# Designing a minibinder against an inhibitor of MCP methylation-like protein

The target was an inhibitor of MCP methylation-like protein from Magnetococcales, or possibly one domain of it. Its site spanned a helical face, where nonpolar side chains lay beside acidic ones, and an adjoining sheet with an exposed edge.

Target sequence: MMAERFLEALREAVQEIAETMLFTEVACGSWRQGGSPLAVAYSAVLGYSGNLRGSFALSAGEAGAMVLASALLGEERSQMDDEMEDAFCEMANMMAGGMQSRMESLLGPVKLSTPMVIQGAGHKVRSEKHYACISQDFSIAAQPFCVHIFYDIESLKSL

Starting binder, 88 residues: SNRSLKIYKKIKERFEKKYGKKYKNLDKNSPEYKEFEKKLKFIEDSMKKRVKEFKKYEEDEDNLEEIEPFVVETKKGIFRLILFIYKN

Predicted starting complex, target first:
């Protein structure tokens, strides 16, 4: 099933980042299609285009975003400052890029946008009407975070 | 941006600091040494990819495609997120 291939590529990309760049174990949780949006504090989002069109979102509460950004920078900070937000954004880029590389043989070349950060306690991210959504839960240092993969269903039919 | 490049330099330095001494004394043909090199290459390739993307973005700002895949729901309202991607 295509959803399982997306998730396997994502999980492998996240695991590689955890081993090479975070030095903290990342555990996989459950996943779902049709995604219930969870209220979060930070989301790093980017789009992609090619034979597949869609978007990628890394979403976390404040504690989860801080753990991810701190692990990437190798520094602990008391707040999500600009550098921490940049690190959280780069985390999304690396996860999406790692997934892109693993999916290239199946989907062909895919271009990624630059990521941007959405900040606001209690916000939710959801797809537009014509996109499917796959969501994968993770945890790092007991803090949850989630990745949402939004994709245009019609793009996949041509594959 | 310059901040993204700084992040990768920090990542590479931390990786080498944490594992480099351990692996300096390994046989270069051992599975352990090869795994170390593979991980270091992943970090370096990630950095090179970001440098290429940054240069392309700076050189061709007008060649952008709008992508509109997100809605952000907050207490203050519902916002549509508009993303841009290079066409070529």
């Amino acid at each position: 099933m295509m959803a399982e291939r997306f998730l396997e590529a994502l999980r492998e990309a996240v695991q590689e980042i955890a081993e090479t760049m975070l030095f903290t174990e990342v555990a996989c949780g459950s996943w779902r299609q049709g995604g219930s949006p969870l209220a979060v504090a930070y989301s790093a989002v980017l789009g992609y285009s090619g034979n597949l069109r869609g978007s990628f979102a890394l979403s976390a509460g404040e504690a989860g975003a801080m753990v991810l950004a701190s692990a990437l920078l190798g520094e602990e900070r008391s707040q999500m400052d600009d550098e921490m937000e940049d690190a959280f954004c780069e985390m999304a880029n690396m996860m999406a890029g790692g997934m892109q590389s693993r999916m290239e043989s199946l989907l062909g070349p895919v271009k990624l946008s630059t990521p941007m950060v959405i900040q606001g306690a209690g916000h939710k991210v959801r797809s537009e009407k014509h996109y499917a959504c796959i969501s994968q839960d993770f945890s790092i240092a007991a803090q949850p975070f989630c990745v949402h993969i939004f994709y245009d269903i019609e793009s996949l039919k041509s594959l | 941006s310059n901040r993204s490049l700084k992040i990768y330099k920090k990542i590479k330095e931390r990786f080498e600091k944490k594992y480099g001494k351990k692996y300096k004394n390994l046989d270069k043909n051992s599975p352990e040494y090869k795994e170390f090199e593979k991980k270091l290459k992943f970090i370096e390739d990630s950095m090179k990819k970001r440098v290429k993307e940054f240069k392309k973005y700076e050189e061709d700002e007008d060649n952008l495609e709008e992508i509109e895949p997100f809605v952000v729901e907050t207490k203050k309202g519902i916002f549509r997120l508009i993303l841009f991607i290079y066409k070529n």

All structures and outcomes here were computed, and none was measured in the laboratory. Each mutant was compared with its parent, the best design at that point. Mutations were always in the binder.

## Strand 4 and helix 2

The first mutation was I to V at position 85, in strand 4, where the isoleucine had rested against target Y48, S49, K111, L112 and S113. The mutant scored above the start and became the parent. Valine kept target Y48 and S49, added G47 and left the other three. The shorter side chain may have seated the strand better, although neighboring binder L83 lost its packing.

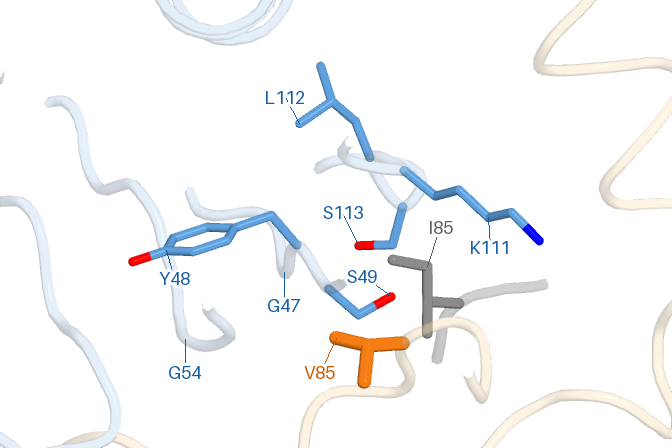
I to V at position 85, with the old side chain gray, the new one orange and target residues blue, including G47, Y48, S49 and K111. Here and below, any dashes link polar atoms that lie close in one sampled model; the description keeps to bonds found in a majority of the models.

In helix 2, E to Q at position 53 replaced a glutamate that only grazed target Q100 and L112. The mutant scored level with the parent and was not kept. Glutamine hydrogen-bonded to target N93 and the backbone of S113, as an amide can by both donating and accepting, but this brought no net gain.

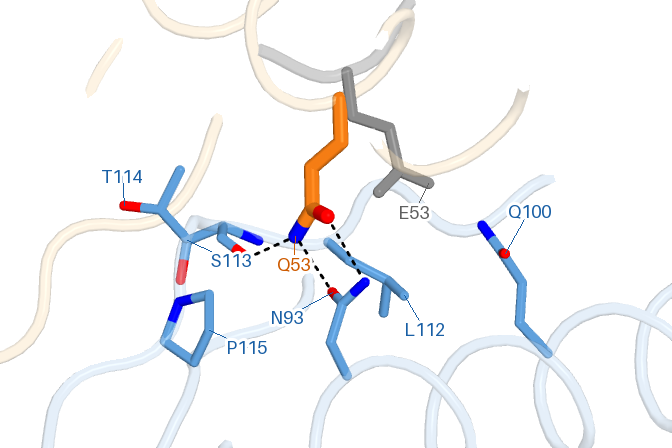
E to Q at position 53, with target N93, Q100, L112 and S113.

K to R at position 38 altered a helix 2 lysine with no lasting target contact. Predicted binding was essentially unchanged, and the parent stayed. Arginine formed a salt bridge with target E16, perhaps worth little because water competes for such pairs.

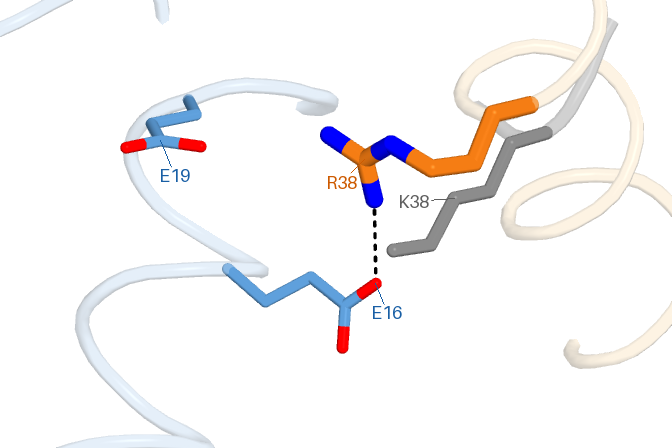
K to R at position 38, with target E16 and E19.

Y to N at position 86 removed a strand 4 ring that lay against target K111, from a residue whose backbone bonded to target S49. This mutant was predicted to bind more weakly. Asparagine hardly reached K111 and lost the backbone bond, suggesting that the ring had helped hold the strand in place.

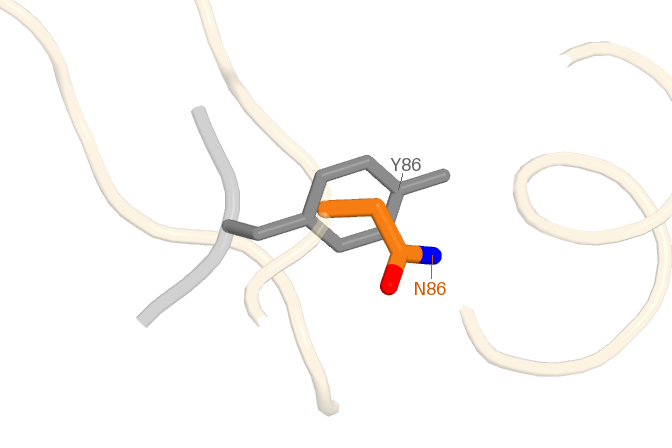
Y to N at position 86, with the old binder laid onto the new pose and no target residue near enough to draw.

## Strand 2 and the nearby loops

The next mutant combined K to E at position 75, in a loop, with F to K at position 79, in strand 3. Neither original residue touched the target consistently. The pair scored above the parent and was carried forward. The new residues made no steady contact either, although binder L81 gained packing on target I118 and binder F84 a backbone bond to target S113. The effect was presumably indirect and could not be assigned to either mutation.

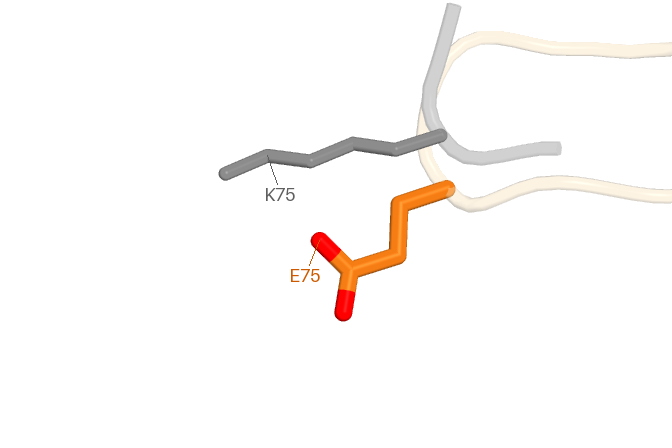
K to E at position 75, with no target residue near enough to draw.

V to Y at position 71 changed a strand 2 residue that paired backbones with target R126 and packed against R126 and E128. It scored below the parent. Tyrosine kept those contacts, reached target S127 and hydrogen-bonded to E128, but binder E65 lost its salt bridge to target R53. The bulky ring may have shifted the binder at a cost to contacts elsewhere.

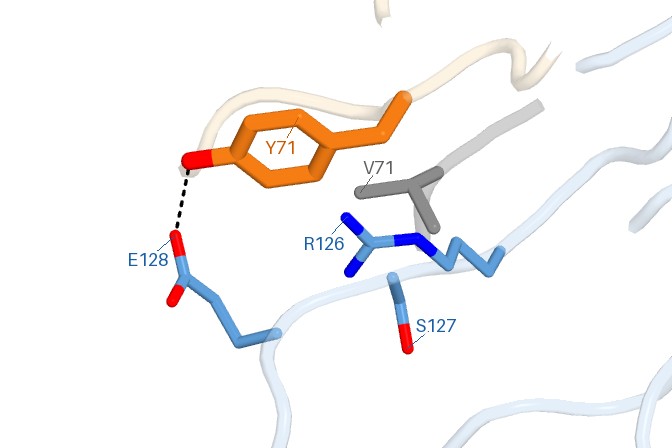
V to Y at position 71, with target R126, S127 and E128.

The loop mutation R to P at position 80 replaced an arginine that formed a salt bridge with target E128. Weaker binding was predicted. Proline scarcely touched E128, so the lost charge pair, a more constrained loop or both could have been responsible.

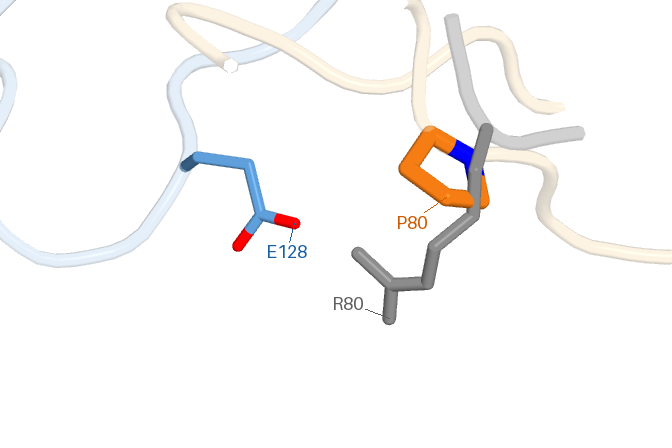
R to P at position 80, with target E128.

E to D at position 68 shortened a loop residue that sat near the like charge of target E128. The mutant scored below the parent. Aspartate left that repulsion in place, and binder L81 lost contact with target M116, but the contacts gave no clear explanation.

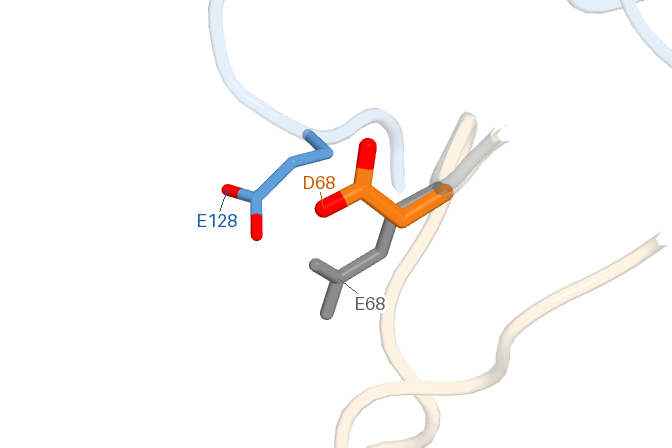
E to D at position 68, with target E128.

In strand 2, F to N at position 70 exchanged a ring nestled among target V45, S55, I118, V125 and F150 for a small amide. The mutant scored about even with the parent, which was retained. Asparagine still touched target V125 and F150 and hydrogen-bonded to S55, possibly making up for the lost nonpolar packing.

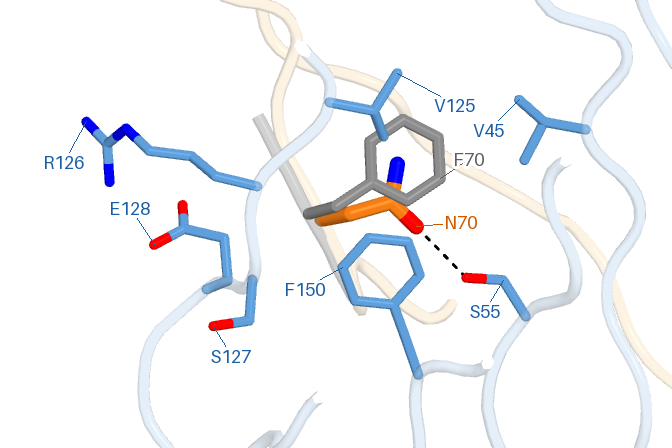
F to N at position 70, with target V45, S55, V125 and F150.

F to L at position 70 came together with F to S at position 84. The first phenylalanine filled that same patch, while the second, in strand 4, made a backbone bond to target S113. The double mutant was predicted to bind more weakly. Leucine kept most of the packing, trading target I118 for S127, and serine lost the backbone bond. Smaller side chains may have supported the strands less well, but neither mutation was tested alone.

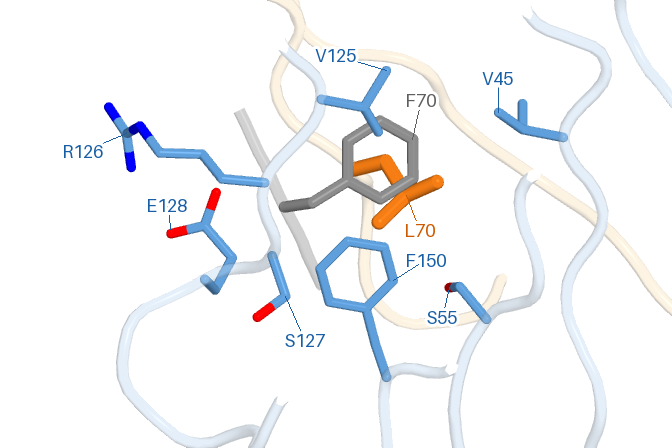
F to L at position 70, with target V45, S55, V125, S127 and F150.

P to M at position 69 altered the residue just before strand 2, which packed on target S55 and Y131 and paired backbones with E128. It scored below the parent. Methionine preserved all of this and touched target G54, which binder I67 no longer reached. Proline's rigidity may have mattered more than added reach.

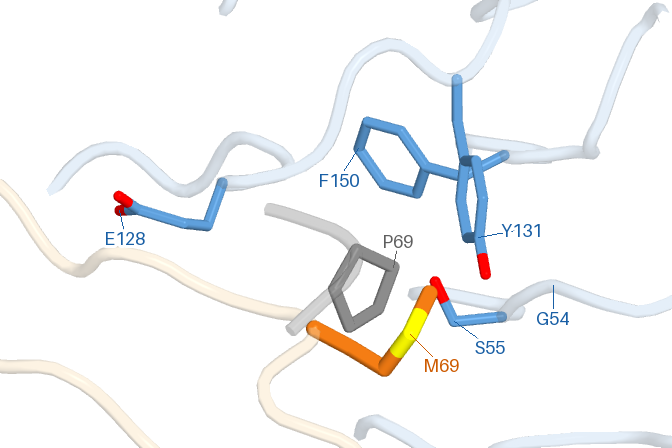
P to M at position 69, with target G54, S55, E128 and Y131.

## Helix 2 and strand 2

E to Q at position 53 was tried again, now alongside binder E75 and K79, with the glutamate still only brushing target Q100 and L112. This time the mutant was predicted to bind more tightly and became the parent. Glutamine made the same bonds to target N93 and the S113 backbone. They probably helped, but the earlier tie suggested a benefit that depended on the background or varied between predictions.

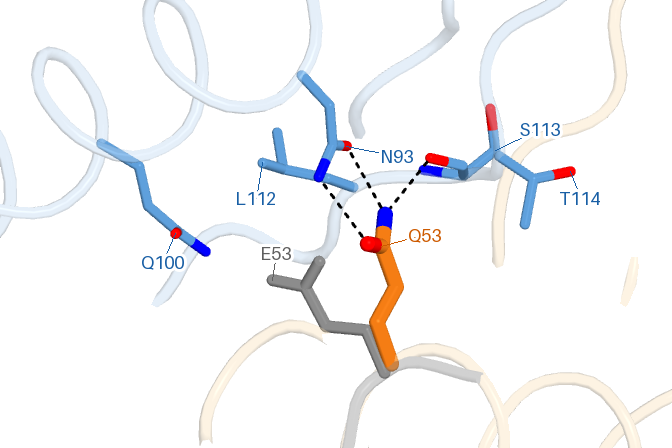
E to Q at position 53, with target N93, Q100, L112 and S113.

V to Y at position 71 was also repeated, again replacing a valine that lay against target R126 and E128. The mutant scored far below the parent. Tyrosine gained the same local contacts as before, while binder Q53 lost both of its hydrogen bonds. This again suggested that the ring disturbed the wider fit.

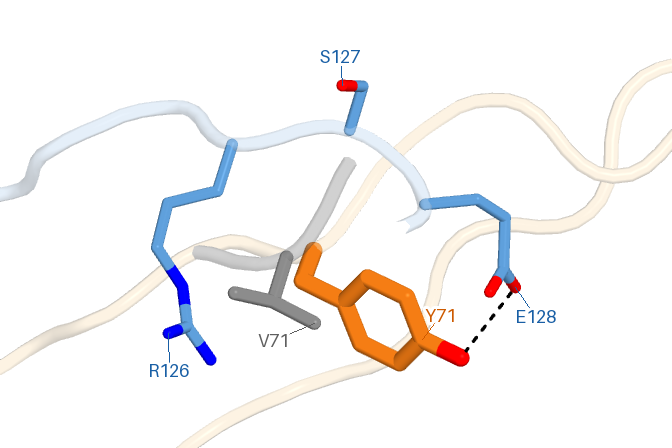
V to Y at position 71, with target R126, S127 and E128.

F to I at position 70 was paired with E to L at position 73. The phenylalanine covered the patch around target V125, and the glutamate paired backbones with target K124 and formed a salt bridge with R126. Predicted binding was much weaker. Isoleucine touched only target V45 and S55, while leucine kept the backbone pairing and lay against R126 but could not match its charge. Either loss might have driven the drop.

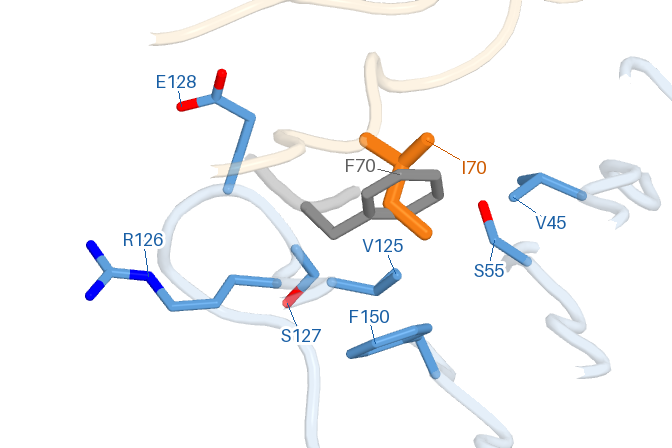
F to I at position 70, with target V45, S55, V125 and F150.

## Helix 1

S to A at position 4 removed a hydroxyl that hydrogen-bonded to target E90. The mutant scored above the parent and was kept. Alanine packed against E90, and binder I7 now did so too. Alanine's preference for helices may have outweighed the lost bond, especially as binder Y8 and R50 still gave E90 polar partners.

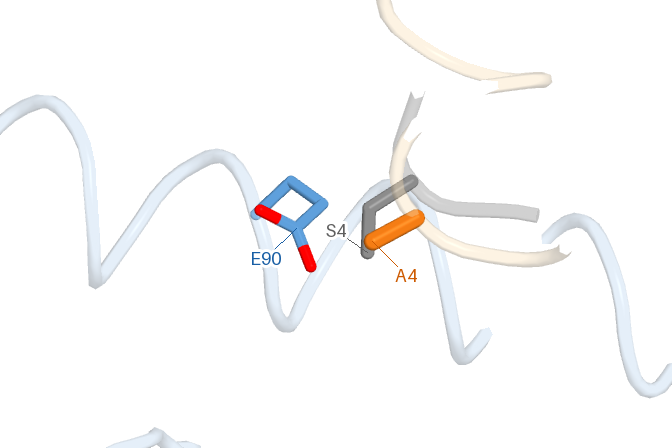
S to A at position 4, with target E90.

## The whole interface

That mutant was the best design overall, carrying A4, Q53, E75, K79 and V85. It was predicted to bind far more tightly than the start, with a confidently modelled interface.

Final sequence: SNRALKIYKKIKERFEKKYGKKYKNLDKNSPEYKEFEKKLKFIEDSMKKRVKQFKKYEEDEDNLEEIEPFVVETEKGIKRLILFVYKN

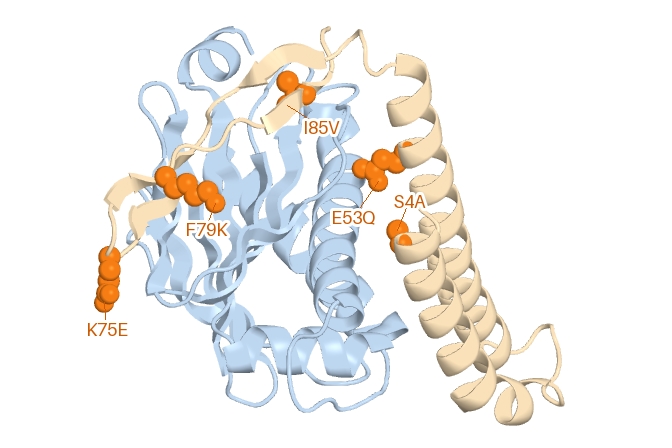
The final complex, with the target pale blue, the binder pale orange and the side chains that differ from the start as orange spheres.

On the helical face, the predicted interface rested on nonpolar binder I7, I11, F15 and F42 against target M21, F23, L72 and L73. Basic binder R3, K6, K10 and R50 met target E75, E83, D86 and E90. None of these binder positions was varied. Nearby, the predictions favored alanine at position 4 and, less consistently, glutamine at 53.

Along the sheet, binder positions 69, 71 and 73 paired backbones with target E128, R126 and K124. The predictions favored proline at 69, compact valine at 71 and 85, arginine at 80, tyrosine at 86 and glutamate over aspartate at 68. Position 70 accepted phenylalanine or asparagine. E75 and K79 were supported only as a pair, and the acid at 73 only through a double mutant. The changes to avoid were a bulky ring at 71, a small amide at 86, methionine at 69, proline at 80 and both double mutants involving position 70. Extra local contacts alone did not reliably improve predicted binding.